# Fitting a nanobody to a basic protein surface

A surface rich in lysine and arginine poses a chemical problem: its charges are comfortable in water, so a binder that covers them must replace the lost solvation while also fitting the nonpolar groups between them. The target here, a DUF448 domain-containing protein from an unclassified Streptomyces, presented such a surface. All structures and binding outcomes below came from prediction, and none was measured.

Target sequence, possibly a single domain of the protein: MPYKWCRNCGKMRDFRRLESDAERAAAREVTGQSNVDPYIRCAHEGCRRVQRHGKSRDGGTLPEELRIPAAE

Starting nanobody (VHH): QVQLQESGGGLVQPGGSLRLSCAASGFTDDDDLMYWVRQAPEKGLEWVSVISYDGNEKYYADSVKGRFTVSRDNAKNTLYLQMNSLKPEDAAQYYCAKDSYDYDYYGLDVRGQGTQVTVSS

Here is the predicted structure of the unmutated complex.
């Protein structure tokens, strides 16, 4: 998993690809892009950040129901 | 393709200062964050600092905050790390790194050979 600065957490975090249709649909809405393949999301518990790989200011905040769930 | 080369390391006394440089080539004009990371023997990589292309966003690991200053000179395609009040725990191989634009795999790329910082009495 990429280890990058998360602009929502204000810390270095692991990121992952968008995996579900719900995540991808929300990312399209948040970014205004029809193709969200270049986008990754913060994988830290509770985080909703999505941002463009290599262009971290290009991104936004996913809906709350798509936050990273607590690890069990 | 970005290529990075670190320099400026050396031997310094505790409390001393060093300035590291990272010469970059292949930079895009609209590139994003650059990073300093370090690795001590038998330890994993530790993030040290991050700076935005325009230099307006600078962040530091708690262990170096107030002692280290990151900067960049975009005319020279060079990233700097000013290290003051050095401690023995700062001894490490220091690397600069950049996110790859259009990178197909997730990862923070460490591109140079690094530069060694040694802190001894």
């Amino acid at each position: 998993m990429p280890y990058k600065w998360c602009r929502n957490c204000g810390k270095m975090r692991d990121f992952r690809r968008l995996e579900s249709d719900a995540e991808r649909a929300a990312a399209r809405e948040v970014t205004g892009q029809s193709n969200v393949d270049p986008y990754i999301r913060c994988a830290h518990e509770g985080c909703r950040r999505v941002q463009r790989h290599g262009k971290s200011r290009d991104g936004g905040t996913l809906p709350e129901e798509l936050r990273i769930p607590a690890a069990e | 393709q970005v290529q990075l080369q670190e320099s400026g390391g050396g031997l310094v006394q505790p409390g001393g200062s060093l300035r590291l440089s990272c010469a970059a080539s292949g930079f895009t004009d609209d590139d994003d964050l650059m990073y300093w990371v370090r690795q001590a023997p038998e330890k994993g990589l530790e993030w040290v600092s991050v700076i935005s292309y325009d230099g307006n966003e600078k962040y530091y690991a708690d262990s170096v905050k107030g002692r280290f200053t990151v900067s960049r000179d975009n005319a020279k395609n060079t990233l700097y790390l000013q290290m003051n009040s050095l401690k023995p725990e700062d001894a490490a191989q220091y690397y600069c790194a950049k996110d790859s634009y259009d990178y197909d795999y997730y990862g923070l790329d460490v591109r140079g050979q690094g530069t060694q910082v040694t802190v001894s009495s």

Numbering runs sequentially along each chain, without an antibody scheme, and residues belong to the binder unless marked as the target's. Each trial applied swaps to the parent sequence, meaning the best design so far, in its binding loops CDR1, CDR2 and CDR3.

## Trial 1: Y35W+E57W

For the Y35W+E57W variant, predicted binding deteriorated sharply. Tyr35 in CDR1 had hydrogen-bonded to the backbone of target Trp5 and rested against target Met12, while Glu57 in CDR2 had formed salt bridges with target Arg7 and Arg57. The variant could not be placed reliably, so crowding by the indoles and loss of the acid were only possible explanations.

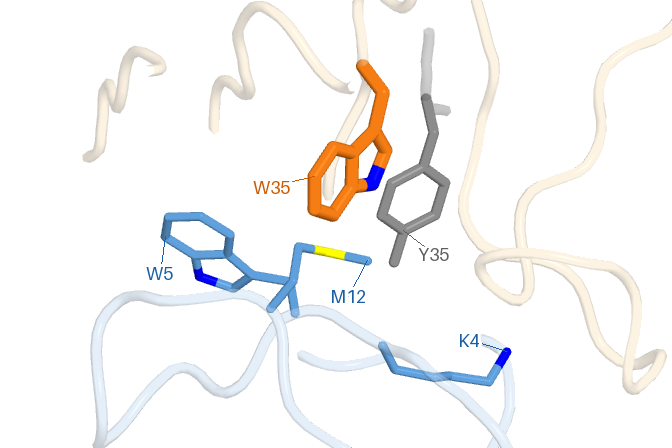
Y35W is shown near target Lys4, Trp5 and Met12, with the old side chain gray, the new one orange and target residues blue. In every panel, a dashed line is a polar contact in that particular model; only those that persist from model to model count as bonds in the text.

## Trial 2: D32S+Y35F+D54K+S100G

Honestly, this mutant looked like a step backward in the prediction. Asp32 in CDR1 had hydrogen-bonded to target Lys55 and Ser56, Asp54 in CDR2 had paired with target Arg57, and the backbone of Ser100 in CDR3 had bonded to target His53. No dependable complex emerged. Removing acids and adding lysine plausibly suited this basic site poorly, although Tyr35 also lost its hydroxyl.

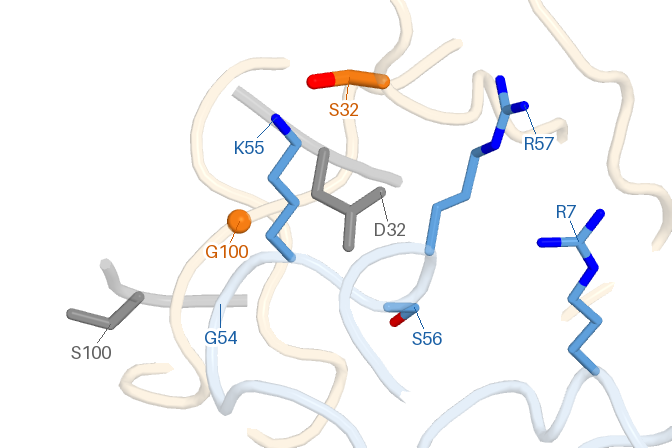
D32S and S100G are shown with target Arg7 and Gly54 through Arg57.

## Trial 3: D99E+Y101T+Y105N

Modelled binding after these CDR3 swaps was about the same. The longer Glu99 kept the salt bridge to target Lys4 and added hydrogen bonds to target His53 and Gly54. Thr101 gave up the tyrosine's packing against target Gly54, and Asn105 made no lasting contact. Gains and losses may have cancelled, and the parent sequence stayed.

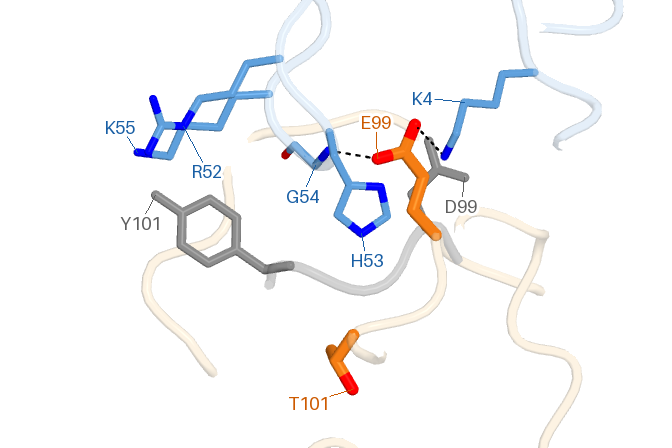
D99E and Y101T appear beside target Lys4, His53 and Gly54.

## Trial 4: Y59F+D104E

For the Y59F+D104E variant, computed binding persisted essentially unchanged. Phe59 in CDR2 lay against target Trp5 as tyrosine had, suggesting that the hydroxyl mattered little. Position 104 in CDR3 lost its backbone hydrogen bond to target Arg17 at no evident cost. Neither swap was kept.

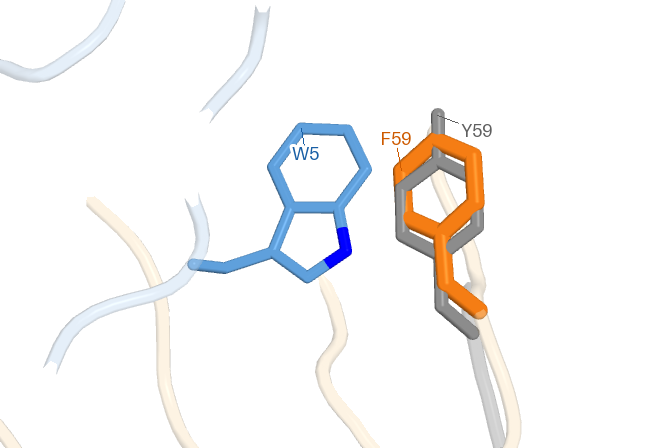
Y59F is drawn with target Trp5.

## Trial 5: Y59M+Y103R+Y106F+G107A

As modelled, this mutant looked like a setback. Tyr59 had lain against target Trp5, Tyr103 against target His53, and Tyr106 against target Pro2, Arg17 and Ile40, with a hydrogen bond to that arginine. Gly107 had only grazed the target. Lost aromatic packing or added positive charge could have hurt, but without a trustworthy pose the cause remained open.

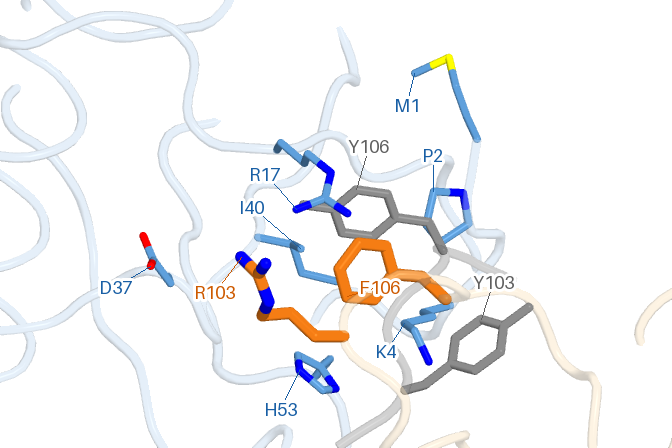
Y106F and Y103R appear with target Pro2, Arg17, Ile40 and His53.

## Trial 6: E57D+Y103P+D104Y+Y106G

Predicted binding after these swaps was roughly the same, and they were set aside. Asp57 still paired with target Arg7 and Arg57, suggesting that charge mattered more than length there. Pro103 maintained packing against target His53. Gly106 surrendered the tyrosine's broad contacts, but Tyr104 settled against target Arg17, perhaps compensating.

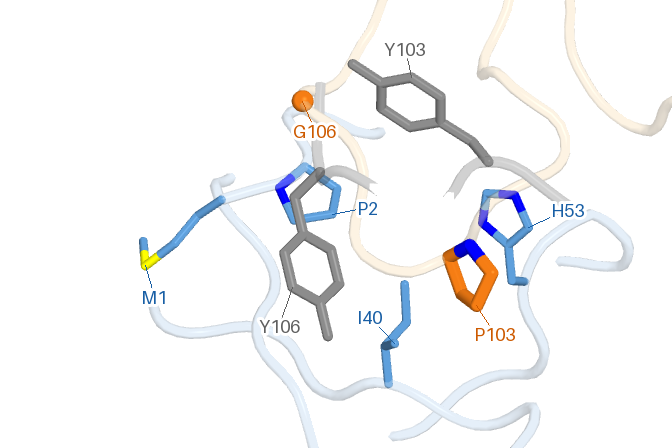
Y106G and Y103P appear near target Pro2, Ile40 and His53, with the old binder overlaid on the new pose.

## Trial 7: S100G+Y106N

For the S100G+Y106N variant, binding was expected to hold about steady. Both positions lost their hydrogen bonds and now only brushed the target. Elsewhere, Tyr35 gained packing against target Trp5 and Tyr103 against target Arg17, so other rings may have made up for Tyr106. The parent sequence was retained.

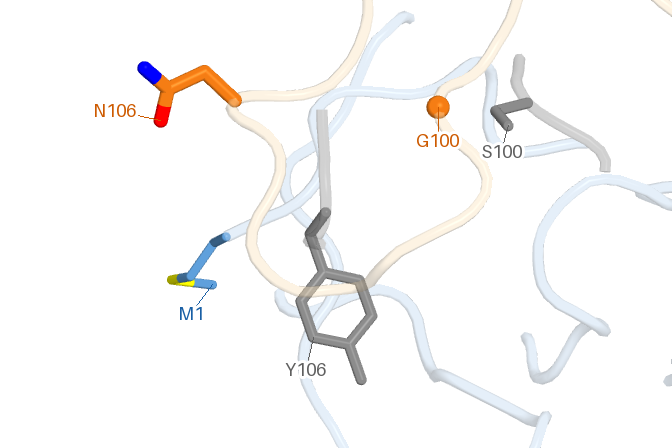
Y106N and S100G appear with target Met1, the old binder superimposed on the new pose.

## Trial 8: D32S+L33N+Y105T

This mutant looked like a step backward in the computation. Asp32 had nestled against target Gly54, Lys55 and Ser56, Leu33 had met target Trp5, and Tyr105 had hardly reached target His53. The new arrangement was uncertain. Serine lacks aspartate's charge, and asparagine is a more polar partner for an indole than leucine, so either CDR1 swap could have contributed.

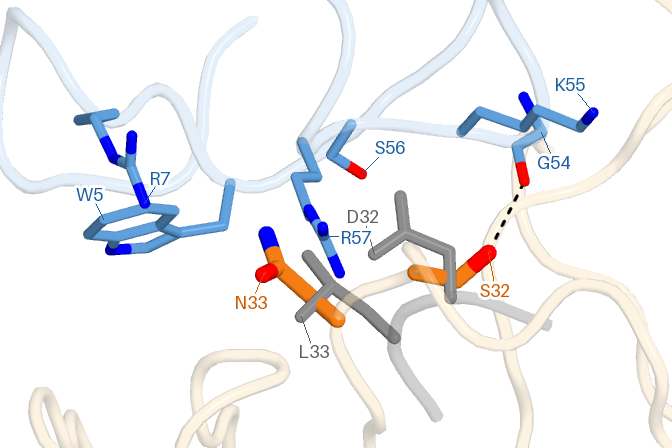
D32S and L33N are shown with target Trp5, Arg7, Lys55 and Ser56.

## Trial 9: S52G+Y101L+Y103R

Computed binding after these swaps was much the same, so none was carried forward. Gly52 in CDR2 lost a marginal contact with target Arg57. Arg103 let go of target His53, while Leu101 engaged that histidine through packing and a backbone hydrogen bond. Asp31 also gained a salt bridge to target Arg57, possibly offsetting the losses.

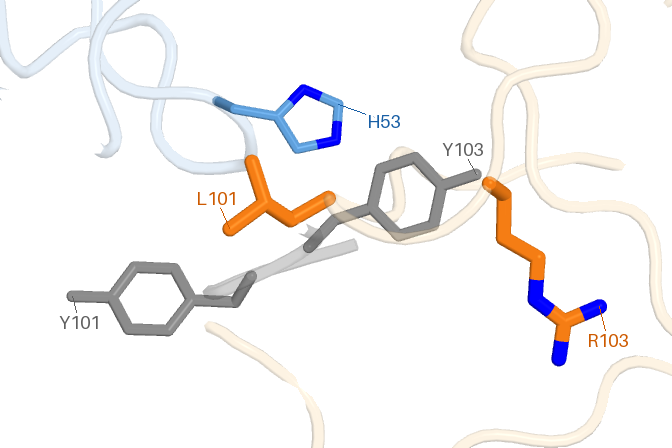
Y101L and Y103R appear near target His53, with the old binder overlaid on the new pose.

## Trial 10: D30L+D54I+G107M+L108D

For this variant, predicted binding deteriorated. Asp30 had lacked a steady partner, Asp54 had paired with target Arg57, and Gly107 and Leu108 had skimmed the target's N-terminal residues. No reliable placement was found, leaving it unclear whether the missing acids or the altered bulk and charge in CDR3 were responsible.

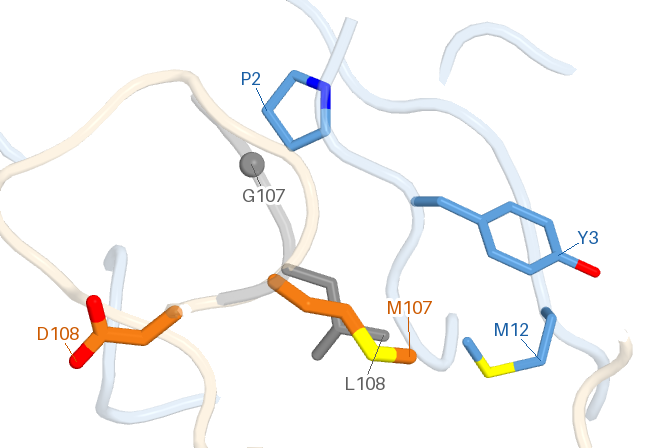
G107M and L108D appear near target Pro2, Tyr3 and Met12, with the variant overlaid on the earlier pose.

## Trial 11: Y35P+N56T+G107D

Honestly, this mutant looked like an improvement in the model, and it became the parent sequence. Pro35 kept contact with target Met12 but lost the hydrogen bond to target Trp5. Thr56 barely reached target Arg57, and Asp107 had no steady partner.

The binder shifted. Framework Trp47 gained packing against target Tyr3 and Lys11, as did Val50 against target Met12, while Asp54 lost its bridge to target Arg57 and Tyr106 its packing against target Pro2 and Ile40. The compact proline may have allowed a closer fit to the target's strands, although its effect was not isolated.

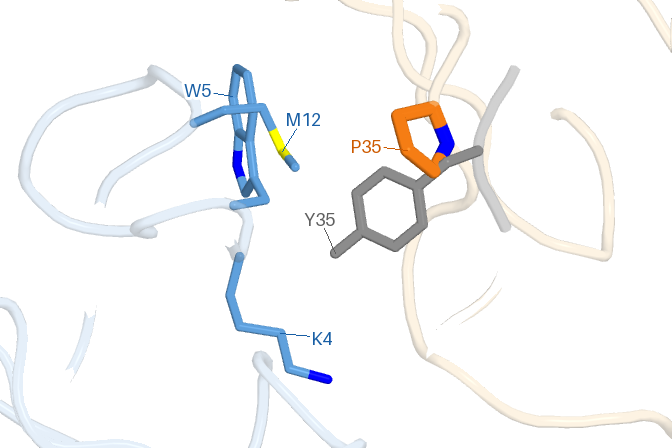
Y35P is drawn with target Lys4, Trp5 and Met12.

## Trial 12: Y101D+Y105W

Predicted binding after Y101D+Y105W was stronger, and both swaps joined the parent sequence. Tyr105 had only grazed target Pro2, whereas Trp105 spread across target Arg17, Ile40 and His53. A broad indole suits such a mixture of cationic, aliphatic and aromatic groups. Position 101 lost its backbone hydrogen bond to target His53, and Asp32 gained packing against target Lys55. The contacts pointed toward the tryptophan, though the added negative charge could also have helped.

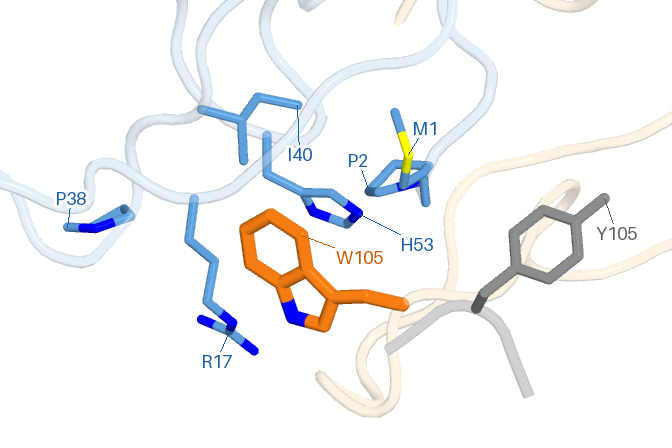
Y105W is shown with target Arg17, Pro38, Ile40 and His53.

## Trial 13: T56S+Y59L+W105V+D107G

For this variant, modelled binding deteriorated greatly. Val105 made none of the indole's contacts, while Leu59 still met target Trp5 and positions 56 and 107 remained peripheral. Asp32 lost its hydrogen bond to the backbone of target Lys55, and Trp47 its packing against target Tyr3. New contacts, including a bridge from Asp104 to target Arg17, evidently did not make up the difference.

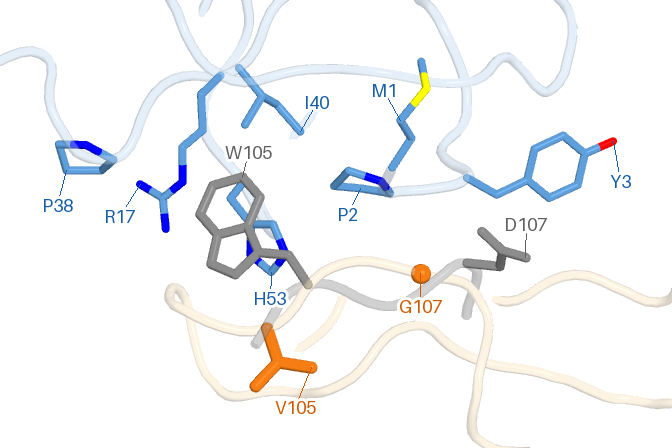
W105V and D107G appear with target Pro2, Tyr3, Arg17, Ile40 and His53.

## Trial 14: W105Y+L108I

The W105Y+L108I mutant looked like a step backward in the prediction. Tyr105 did not sustain the packing against target Arg17, Ile40 and His53, and Ile108 lost only a faint contact with target Tyr3. This suggested that aromaticity alone was insufficient at 105, though the neighboring swap could have contributed.

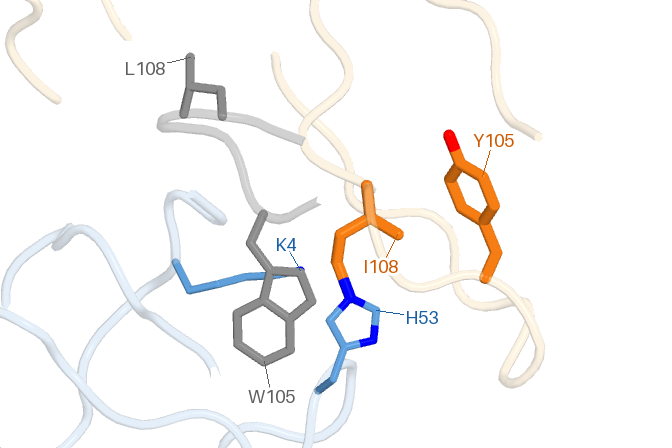
W105Y and L108I appear near target Lys4 and His53, with the old binder superimposed on the new pose.

## Trial 15: D30W+S52E+E57S

Computed binding after these swaps was weaker. Ser57 lost the salt bridges to target Arg7 and Arg57, but Glu52 took them over, and Asp31 and Asp32 gained bridges of their own. Trp30 found no steady partner, while Trp105 lost its packing against target Arg17 and His53. Extra ion pairs apparently did not guarantee a better overall fit.

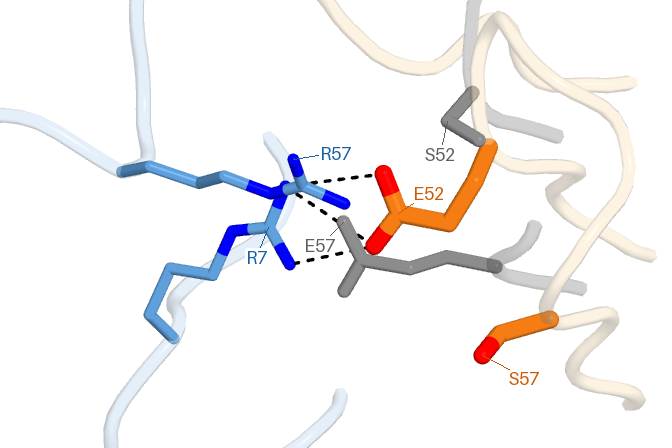
S52E and E57S are drawn with target Arg7 and Arg57.

## Trial 16: D29K+K58R+Y103I+D104Y

For this variant, predicted binding improved, and it became the parent sequence. Tyr103 had only brushed target Arg17, whereas Ile103 made a nonpolar contact with target Pro38. Tyr104 lightly touched target Arg17, Lys29 and Arg58 had no steady partners, and Trp105 lost packing against target His53. The isoleucine offered the most visible explanation, but it was never tested alone.

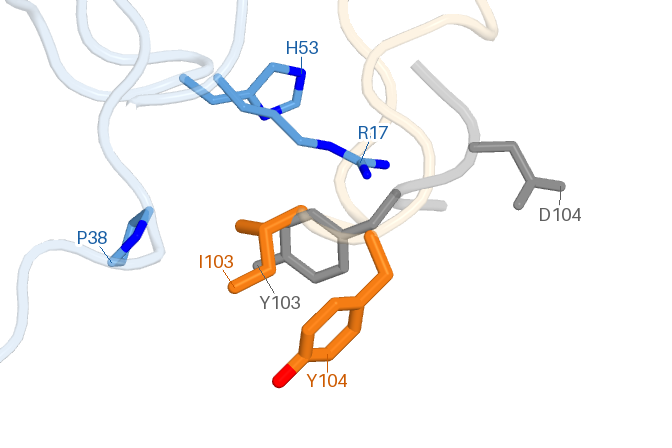
Y103I and D104Y appear with target Arg17, Pro38 and His53.

## Trial 17: D32S+E57W

As modelled, the D32S+E57W mutant looked like a large step backward. Asp32 had fitted against the target's Gly54 to Ser56 loop and hydrogen-bonded to its serine, while Glu57 had paired with target Arg7 and Arg57. No convincing complex remained, plausibly because these carboxylates had helped hold the binder in place.

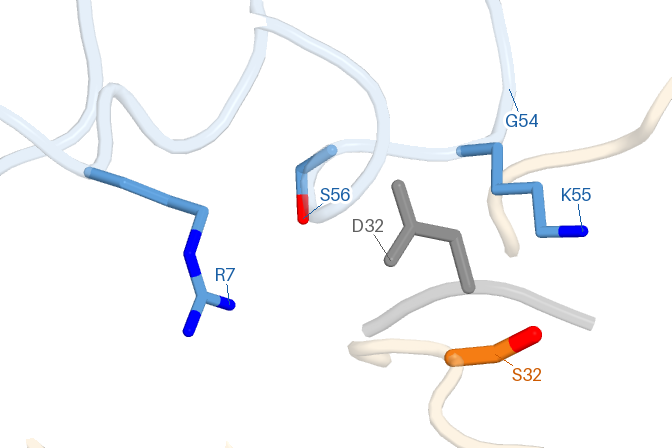
D32S is shown with target Arg7, Gly54, Lys55 and Ser56.

## Trial 18: E57K+S100Y+Y106A

Binding after these swaps was predicted to be far weaker. Lys57 put a positive charge where glutamate had faced target arginines. Ala106 removed a ring that now lay across target Pro2, Arg17, Ile40 and His53, and Tyr100 added bulk near that histidine. Charge repulsion was a reasonable suspect, but the pose was too uncertain to separate the effects.

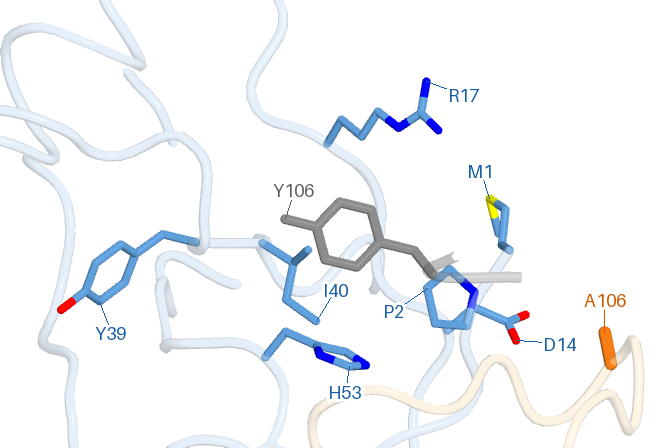
Y106A appears near target Pro2, Arg17, Ile40 and His53, with the variant overlaid on the earlier pose.

## Trial 19: L33W+P35L+D99N+Y104Q

For this variant, computed binding deteriorated severely. Neutral Asn99 still touched target Lys4 but lost the salt bridge, and Trp33 only grazed target Trp5, where leucine had packed. Leu35 kept contact with target Met12, and Gln104 remained marginal. The binder shifted, breaking the Trp47 backbone hydrogen bond to target Tyr3 and the Asp109 bridge to target Lys4. Added CDR1 bulk and lost charge may both have contributed.

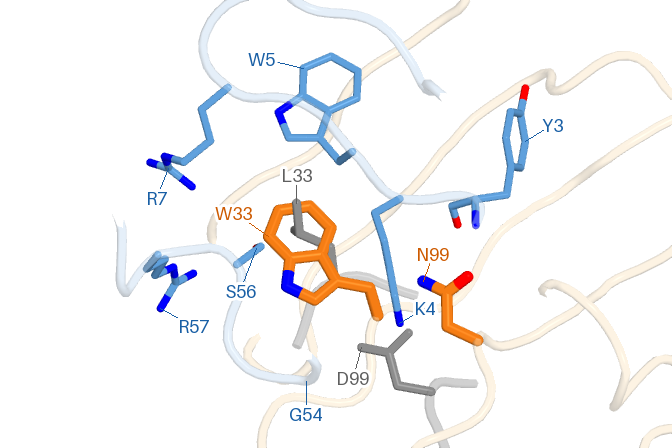
D99N and L33W are drawn with target Tyr3, Lys4, Trp5 and Arg7.

## The final design

The best design came from trial 16 and carried D29K+Y35P+N56T+K58R+Y101D+Y103I+D104Y+Y105W+G107D, accumulated in trials 11, 12 and 16. Its predicted binding was far better than the starting nanobody's, with moderate confidence in the modelled interface.

Final sequence: QVQLQESGGGLVQPGGSLRLSCAASGFTKDDDLMPWVRQAPEKGLEWVSVISYDGTERYYADSVKGRFTVSRDNAKNTLYLQMNSLKPEDAAQYYCAKDSDDIYWYDLDVRGQGTQVTVSS

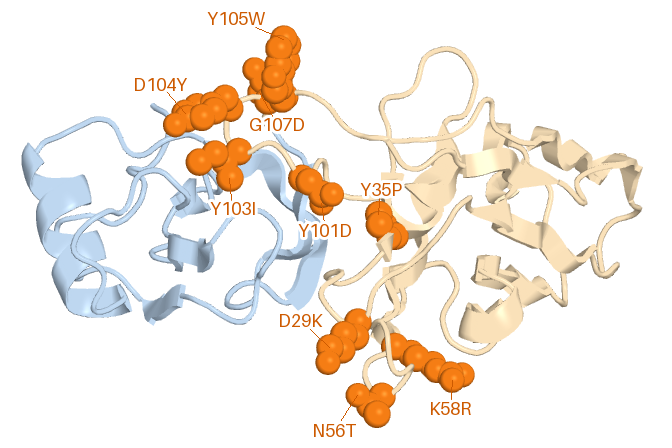
The whole final complex is shown with the target pale blue, the binder pale orange and side chains differing from the start as orange spheres.

## What this target wants from a binder

The predictions favored well-placed acids: Asp32 at the target's Gly54 to Ser56 loop, glutamate or aspartate at 57 facing target Arg7 and Arg57, and an acid at 99 facing target Lys4. In the final model, Asp109 also paired with target Lys4, and Asp30 with target Lys55.

They also favored a snug nonpolar patch over target Tyr3, Trp5 and Met12, built from Leu33, a compact Pro35, Val50, an aromatic ring at 59, and framework Leu45 and Trp47. In CDR3, they favored Ile103 against target Pro38 and a large aromatic group over target Arg17 and Ile40. Trp105 filled that role when introduced, and variants replacing it fared worse, although Tyr106 occupied the patch in the final model.

Because swaps always came in groups, these preferences remained inferences. With that caution, the predictions argued against removing the acids at 32, 57 or 99, enlarging Leu33 or Pro35, making position 33 polar, or shrinking Trp105.